The starting design is a 63-residue minibinder that lays two helices across the strands of its target, a bacterial cupin domain-containing protein.

Target sequence: MHVGRGRRDGQPSGLRSSTTTGQVWSDIVLDAEGTRAITIFFAPGSRTRWHSHPGGQLIYTVAGEGWIQERGGELVTVGPGDVVWTEPGVEHWHGATDTGLVTQLAVHFGDVDWGDEVTEEDYPTTE

Starting binder sequence: GMTKEEFLREIKQLIDEALRQVAAVEARWGIADPDRADRETVEIYLGFVAAAKPVLERYRASQ

Predicted complex (target, then binder):
Amino acid sequence: MHVGRGRRDGQPSGLRSSTTTGQVWSDIVLDAEGTRAITIFFAPGSRTRWHSHPGGQLIYTVAGEGWIQERGGELVTVGPGDVVWTEPGVEHWHGATDTGLVTQLAVHFGDVDWGDEVTEEDYPTTE
Amino acid sequence: GMTKEEFLREIKQLIDEALRQVAAVEARWGIADPDRADRETVEIYLGFVAAAKPVLERYRASQ
């Protein structure tokens, strides 16, 4: 499968490594006036680090199945068409399930406060 | 004021519409004129952000 939109100057989607665990790729779709929209592709078992946004973040699931969890909260399973709003300052992570991939559109307002890795001990499994 | 459920409903309508427009642009121009498809896609997302910001402001003001 080839995603041709949002790619800069013919380059493939950007590999993310410092803010993620596992195989994660992204394309910045829009970066303007403190707002960033990113398409993110998560291989099974991959996810972001814990993080928060001072202006909040929208997470819309485009394809596949994913997990989102706020610090201290319950695990939420998301699928295509689901939209989640993480409130300003609320630490969370999101990514794929342990067995499936997920594609998400993330729109955040303001900067990012990156936190710790979501460790294998803390990352859920379906088995 | 605006509840989180109302906020998410409005945002989902805007995202669903934006993604429908992107799909139409890709179908029309993605092969024939990919540079045009890219420019129109950026315009669609800019429109989404412009429409979403007042909704976010109303939600925040009601909290």
């Amino acid at each position: 499968m080839h995603v041709g939109r949002g790619r800069r100057d013919g380059q493939p989607s950007g590999l993310r490594s410092s803010t993620t665990t596992g195989q994660v790729w992204s394309d910045i779709v829009l970066d303007a006036e403190g707002t960033r929209a990113i398409t993110i592709f998560f291989a099974p078992g991959s996810r972001t680090r814990w993080h928060s946004h001072p202006g909040g973040q929208l997470i819309y699931t485009v394809a596949g199945e994913g997990w989102i969890q706020e610090r201290g909260g319950e695990l939420v399973t998301v699928g295509p068409g689901d939209v989640v709003w993480t409130e300003p300052g609320v630490e969370h992570w999101h990514g794929a399930t342990d067995t499936g991939l997920v594609t998400q559109l993330a729109v955040h307002f303001g900067d990012v406060d990156w936190g710790d890795e979501v460790t294998e001990e803390d990352y859920p499994t379906t088995e | 004021g605006m509840t989180k459920e109302e906020f998410l409903r409005e945002i989902k309508q805007l995202i669903d519409e934006a993604l429908r427009q992107v799909a139409a642009v890709e179908a029309r121009w993605g092969i024939a004129d990919p540079d045009r498809a890219d420019r129109e896609t950026v315009e669609i997302y800019l429109g989404f952000v412009a429409a979403a910001k007042p909704v976010l402001e109303r939600y925040r003001a009601s909290q």

Helix 1 rests on the target's L58, Y60, V83 and W85, while helix 2 covers its V29, L30, T35, W85 and F109. Hydrogen bonds and salt bridges border this largely hydrophobic surface. Every structure and binding outcome described here comes from computational prediction, and none is measured. Each candidate is made from and compared with the reference, meaning the best design so far.

## Candidate 1

What does L to V at position 56 do?

Result: The candidate ranks lower than the starting design. In helix 2, L56 lies against the target's W85 and F109. Valine may be too short to reach these rings as well, but the new complex cannot be modelled reliably enough to check.

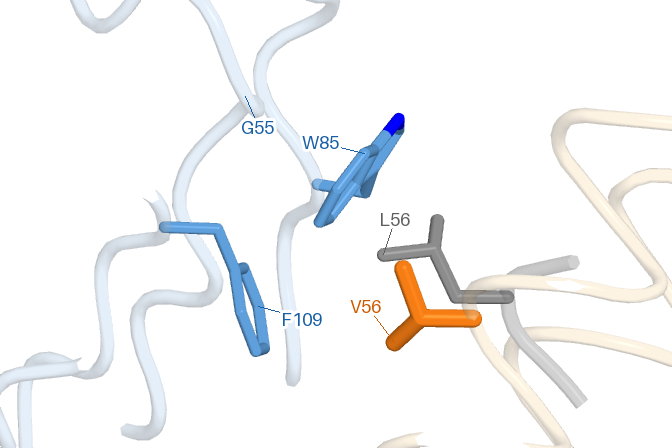
L to V at position 56, with the old side chain in gray, the new one in orange, and target residues G55, W85 and F109 in blue. Only one of the repeated predictions is pictured each time, with dashes for its possible hydrogen bonds; a bond that most other predictions lack is treated as absent in the text.

## Candidate 2

How does I to W at position 15 fare?

Result: The modelled interaction gets much weaker. I15, in helix 1, touches the target's Y60. Tryptophan's double ring may be hard to accommodate here, although the binder's placement is now too uncertain to show a clash.

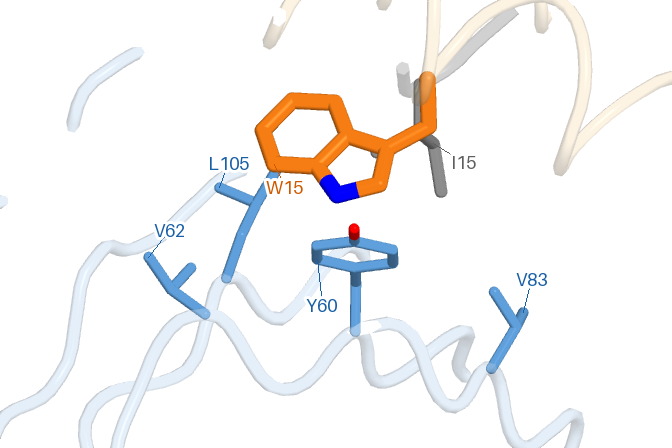
I to W at position 15, beside target residues Y60, V62, V83 and L105.

## Candidate 3

What follows from I to L at position 11?

Result: The substitution is computed to be unfavorable. I11 in helix 1 meets the target's L58, and the leucine version has no dependable modelled position. Since the two residues are the same size, the shape of the side chain probably matters.

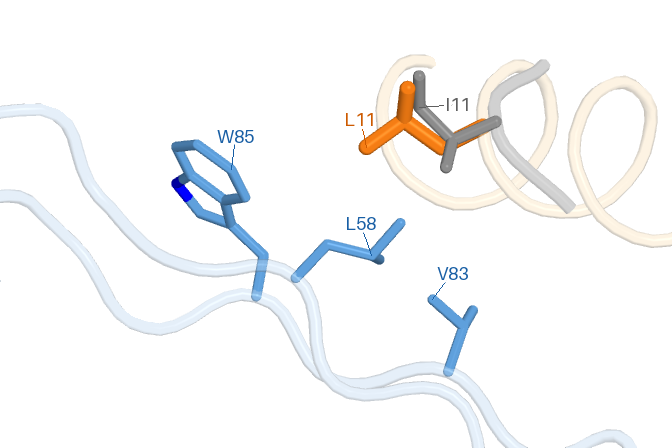
I to L at position 11, with target residues L58, V83 and W85.

## Candidate 4

What is the effect of V to A at position 49?

Result: It is predicted to destabilize the complex. V49 in helix 2 sits against the target's L30 and T35. Alanine would plausibly leave a gap there, but the prediction does not settle where this binder lies.

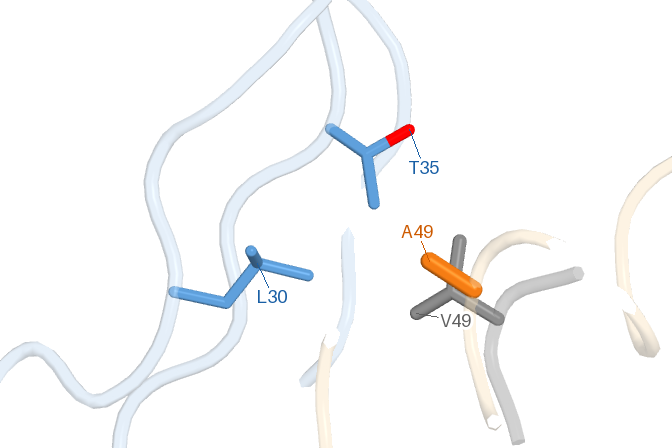
V to A at position 49, near target residues L30 and T35.

## Candidate 5

How does I to F at position 15 fare?

Result: The modelled interaction gets stronger, and this candidate becomes the reference. Where isoleucine reaches only the target's Y60, phenylalanine also meets its L58, V83, L105 and V107. A single flat ring seems to fill this hydrophobic patch, while the tryptophan result suggests that bulk alone is not enough.

Elsewhere, binder K12 gains contact with target V83, and binder D38 with target R8. Binder K4 gives up its packing against target W85 and its salt bridge to target E87.

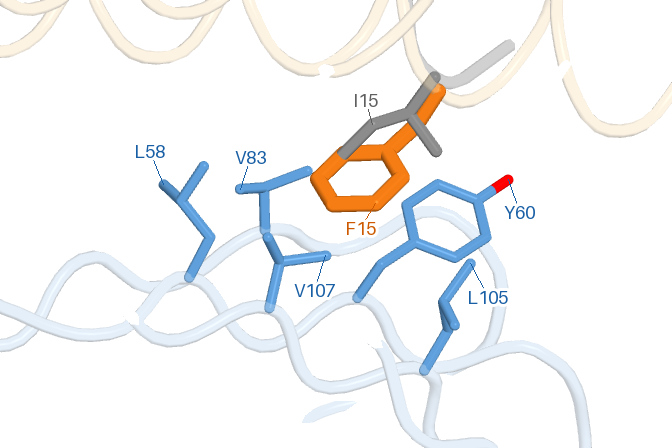
I to F at position 15, among target residues L58, Y60, V83, L105 and V107.

## Candidate 6

What happens with A to R at position 50?

Result: The candidate ranks higher, so R50 is carried forward alongside F15. Alanine at this helix 2 position makes no lasting contact, whereas the long, positively charged arginine forms a salt bridge with the target's loop residue E33. Binder K53 also gains hydrogen bonds to target T35 and the backbone of E33. These polar links probably help secure the edge of the interface.

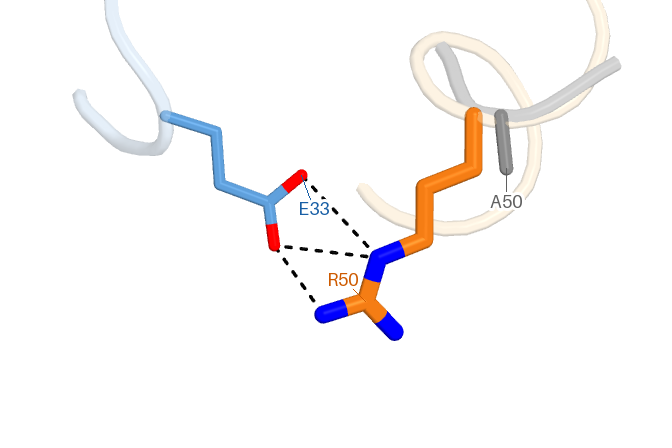
A to R at position 50, with target residue E33.

## Candidate 7

What does L to V at position 19 do?

Result: The ranking is essentially unchanged, and the reference keeps leucine. Either side chain at this helix 1 position rests against the target's Y60, which suggests that a smaller hydrophobic residue suffices in this design.

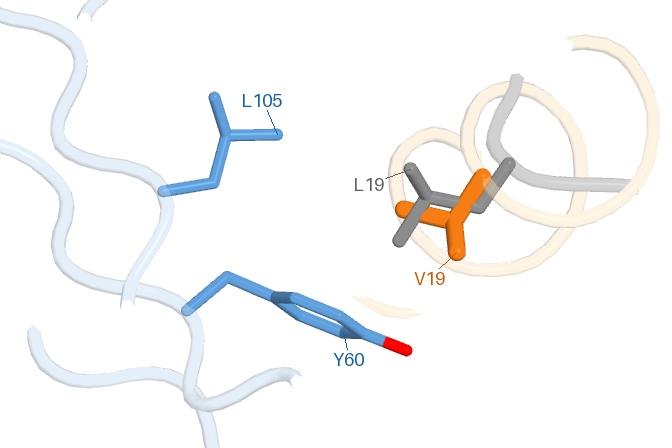
L to V at position 19, beside target residues Y60 and L105.

## Candidate 8

What comes of pairing Y to W at position 45 with V to I at position 49?

Result: The pair is computed to be highly unfavorable. Both helix 2 residues keep their target partners: V29, L30 and L105 for position 45, and L30 and T35 for position 49. Binder D38 even adds a salt bridge to target R5, and binder R60 a hydrogen bond to the backbone of target G55. The contacts do not explain the drop, and neither substitution can be singled out.

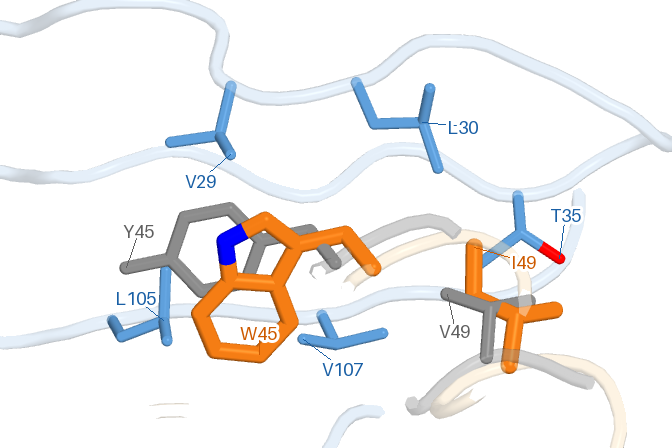
Y to W at position 45 and V to I at position 49, with target residues V29, L30, T35, L105 and V107.

## Candidate 9

What is the effect of K to S at position 12?

Result: The modelled interaction gets weaker. From helix 1, K12 hydrogen-bonds to the backbone of the target's G81 and lies along its V83. Serine only grazes them, probably because it lacks the long carbon chain that gives lysine both reach and a packing surface.

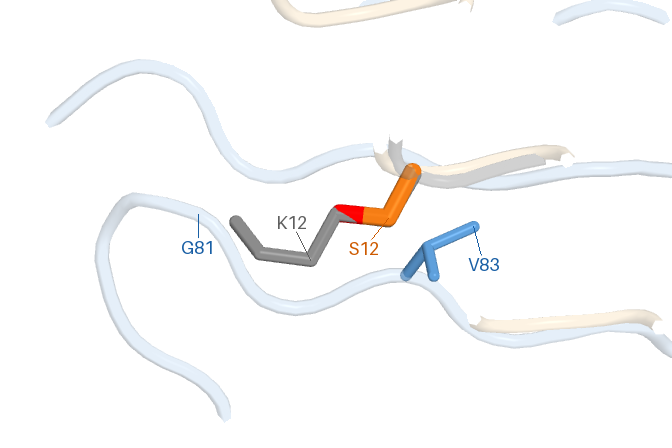
K to S at position 12, near target residues G81 and V83.

## Candidate 10

How do V to H at position 42 and L to I at position 56 fare together?

Result: They are predicted to stabilize the complex, and both enter the reference. In helix 2, H42 settles against the target's L30, where valine only brushes V29 and L30. I56 keeps leucine's contacts with target W85 and F109, and binder L19 now reaches target L105. Closer packing may account for the gain, but the share of each substitution is unknown.

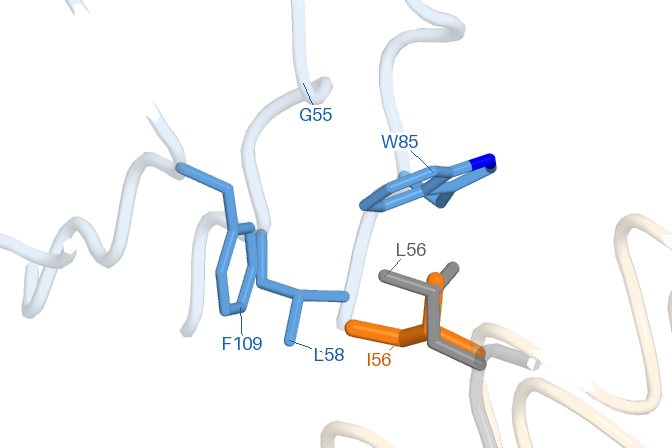
L to I at position 56, with target residues G55, L58, W85 and F109.

## Candidate 11

What follows from L to E at position 19?

Result: This candidate ranks far lower. Glutamate keeps leucine's contact with the target's Y60 but not with its L105, and binder L8 loses touch with target V83. Because valine is tolerated here in an earlier reference, the likely cost is placing a charge against a hydrophobic surface.

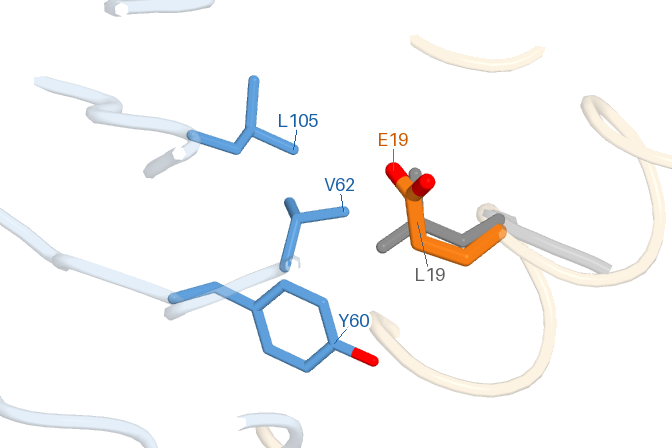
L to E at position 19, beside target residues Y60, V62 and L105.

## Candidate 12

What happens with L to V at position 46?

Result: The modelled interaction becomes far weaker. L46 in helix 2 rests on the target's L30, which the shorter valine scarcely reaches. Binder L19 also loses target L105, suggesting that a poorer fit on one helix can affect the other.

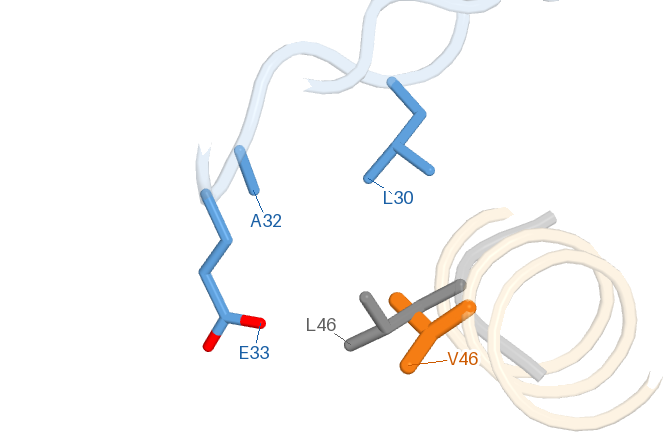
L to V at position 46, with target residues L30, A32 and E33.

## Candidate 13

What does Y to K at position 45 do?

Result: It is predicted to destabilize the complex greatly. In the reference, Y45 leans on the target's V29. With lysine the binder sits differently, and K45 makes a hydrogen bond to target S13, a contact with target W25 and a salt bridge to target D27. These links belong to another arrangement and apparently do not make up for the one that tyrosine supports.

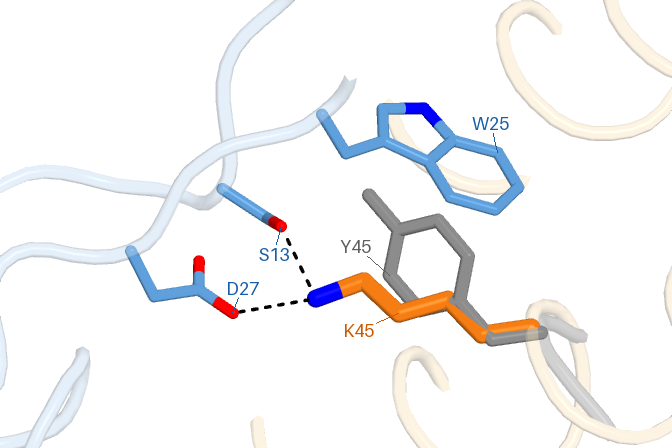
Y to K at position 45, with the old binder laid onto the new pose, near target residues S13, W25 and D27.

## Candidate 14

How does Y to A at position 59 fare?

Result: The candidate ranks lower. Near the end of helix 2, Y59 only skims the target's W85 and E87 in the reference, and alanine has no consistent contact. Binder F48 gains target L58 while binder L8 loses target V83. The tyrosine may help seat the helices, but its faint contacts offer little explanation.

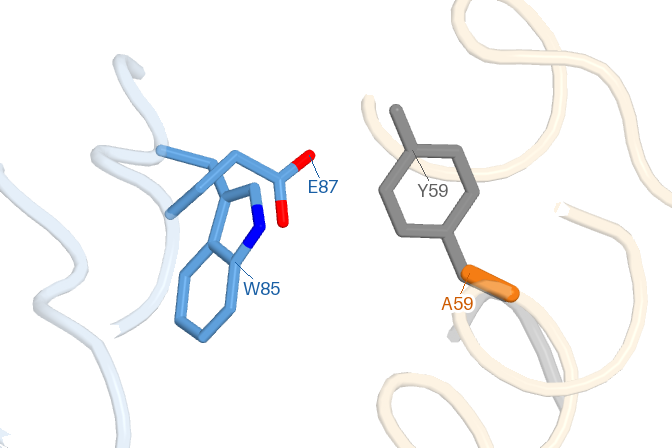
Y to A at position 59, beside target residues W85 and E87.

## Candidate 15

What comes of combining D to G at position 38 with I to V at position 56?

Result: The combination is computed to be unfavorable. Glycine removes the salt bridge between binder D38 and target R8, while V56 still touches target W85 and F109. Binder R60 picks up target W85, and binder K12 loses target V83. The missing charge pair, glycine's flexibility within helix 2 and valine's shorter reach could each contribute.

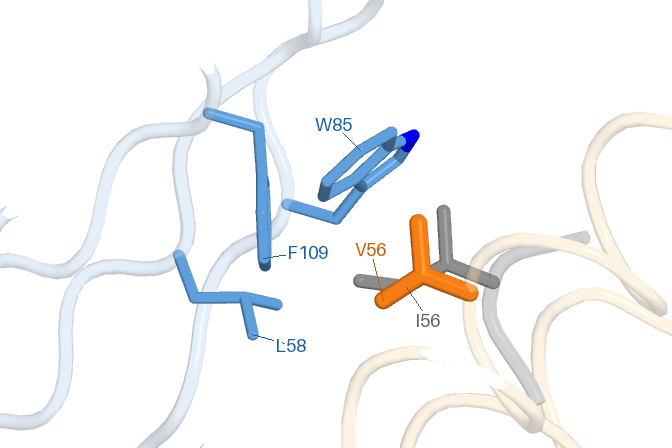
I to V at position 56, with target residues L58, W85 and F109.

## Candidate 16

What is the joint effect of V to M at position 49 and R to N at position 50?

Result: The modelled interaction gets much weaker. Methionine retains valine's contacts with the target's L30 and T35 and extends to its V107 and F109, but asparagine loses the salt bridge to target E33. Binder H42 and L46 both come away from target L30, and binder L19 from target L105. Methionine may prop its neighbors off the surface, though its effect cannot be separated from the loss of arginine.

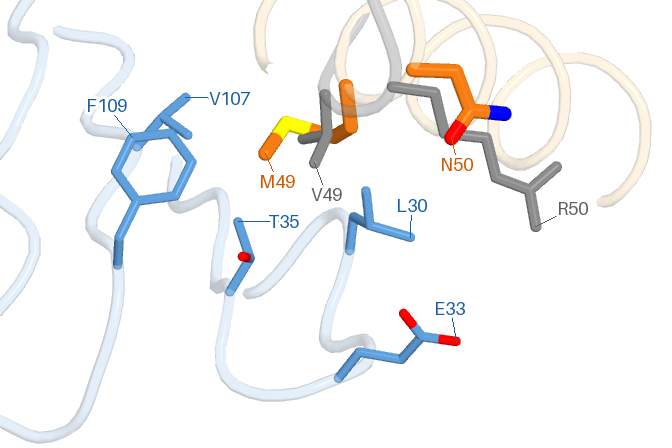
V to M at position 49 and R to N at position 50, with target residues L30, E33, T35, V107 and F109.

## Candidate 17

What happens with F to I at position 7?

Result: The candidate ranks far lower than the reference. Both residues touch the target's W85, but further along helix 1, L8 loses target V83, I11 loses target L58, and K12 loses its hydrogen bond to target G81. New contacts arise from binder K4, A52 and I56 to target E87, F109 and G55, respectively. The aromatic ring may be what keeps helix 1 aligned with its partners.

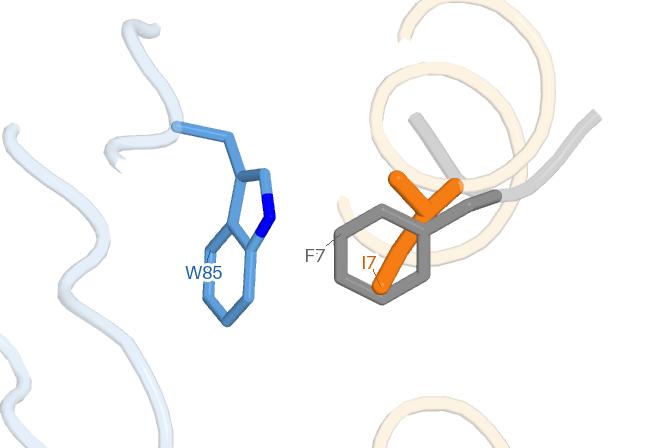
F to I at position 7, with the old binder laid onto the new pose, beside target residue W85.

## Candidate 18

What follows from L to I at position 46?

Result: The substitution is computed to be strongly unfavorable. Isoleucine preserves the contact with target L30, yet binder L19 again loses target L105. Isoleucine and valine both branch next to the backbone and both fare poorly here, so leucine's more distant branch may fit better. The contacts alone do not explain so large a drop.

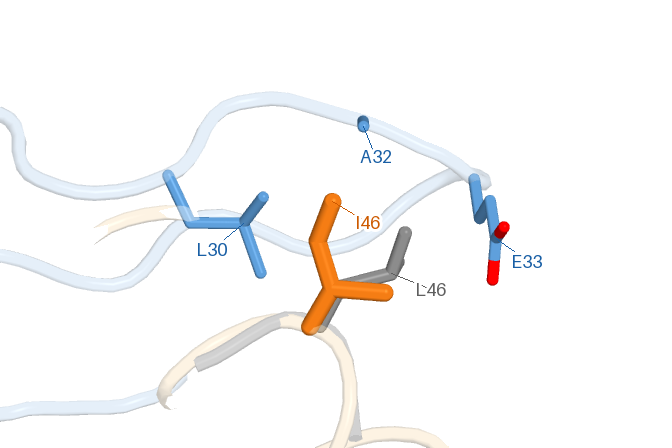
L to I at position 46, near target residues L30, A32 and E33.

## Candidate 19

How do L to F at position 8 and D to N at position 38 fare together?

Result: They are predicted to destabilize the complex severely. In helix 1, F8 keeps leucine's contact with target V83 and adds target W85. The neutral N38 touches target D9 in place of the salt bridge to target R8. Binder K12 loses its hydrogen bond to target G81, and binder L19 its contact with target L105. The added bulk, the lost charge or both could be responsible.

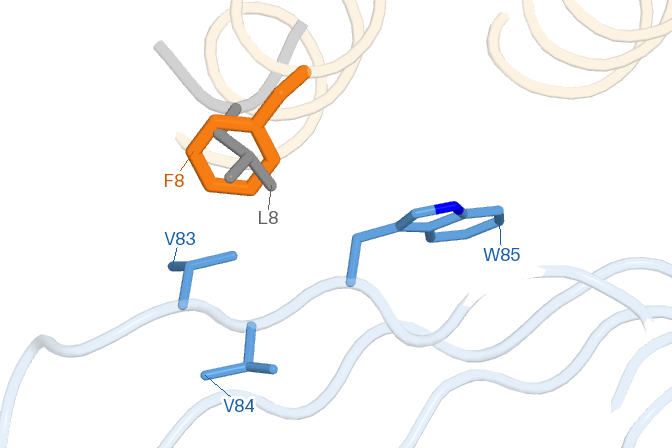
L to F at position 8, with target residues V83, V84 and W85.

## The best design and what the target favors

Candidate 10 is the best design overall and ranks far higher than the start, with a confidently predicted interface. It carries I to F at position 15, V to H at position 42, A to R at position 50 and L to I at position 56.

Final binder sequence: GMTKEEFLREIKQLFDEALRQVAAVEARWGIADPDRADRETHEIYLGFVRAAKPVIERYRASQ

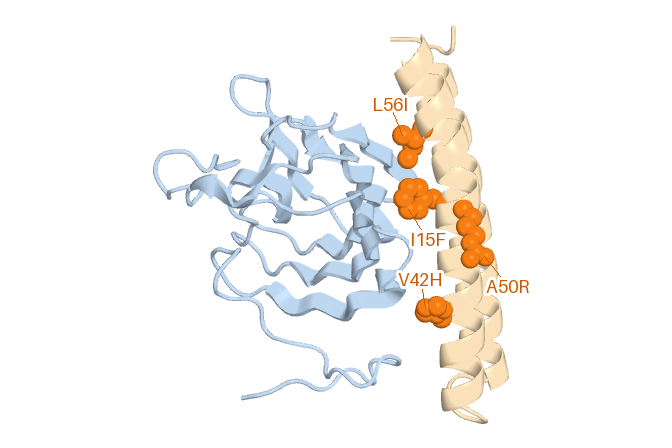
The whole final complex, with the target in pale blue, the binder in pale orange and the side chains that differ from the start as orange spheres.

The predictions favor a closely fitted hydrophobic face on both helices. On helix 1, that means phenylalanine at position 15 for the target patch around L58, Y60 and V83, phenylalanine at 7 for target W85, isoleucine at 11 for target L58, and a nonpolar residue at 19 for target Y60. On helix 2, they favor tyrosine at 45, leucine at 46 and valine at 49 over the target's V29, L30 and T35. Position 56 suits leucine or isoleucine against target W85 and F109, with the benefit of binder H42 and I56 seen only as a pair.

Around this face, the predictions favor long polar side chains: lysine at 12 for the backbone of target G81 and arginine at 50 for target E33. Aspartate at 38, opposite target R8, also looks worth keeping, though it is never changed alone.

The changes they disfavor are tryptophan at 15, glutamate at 19, lysine at 45, branching next to the backbone at 7 or 46, and trimming the side chain at 12, 49, 56 or 59. Extra contacts at one position are a poor guide when neighboring residues lose theirs, so each substitution is best judged by how the whole binder sits.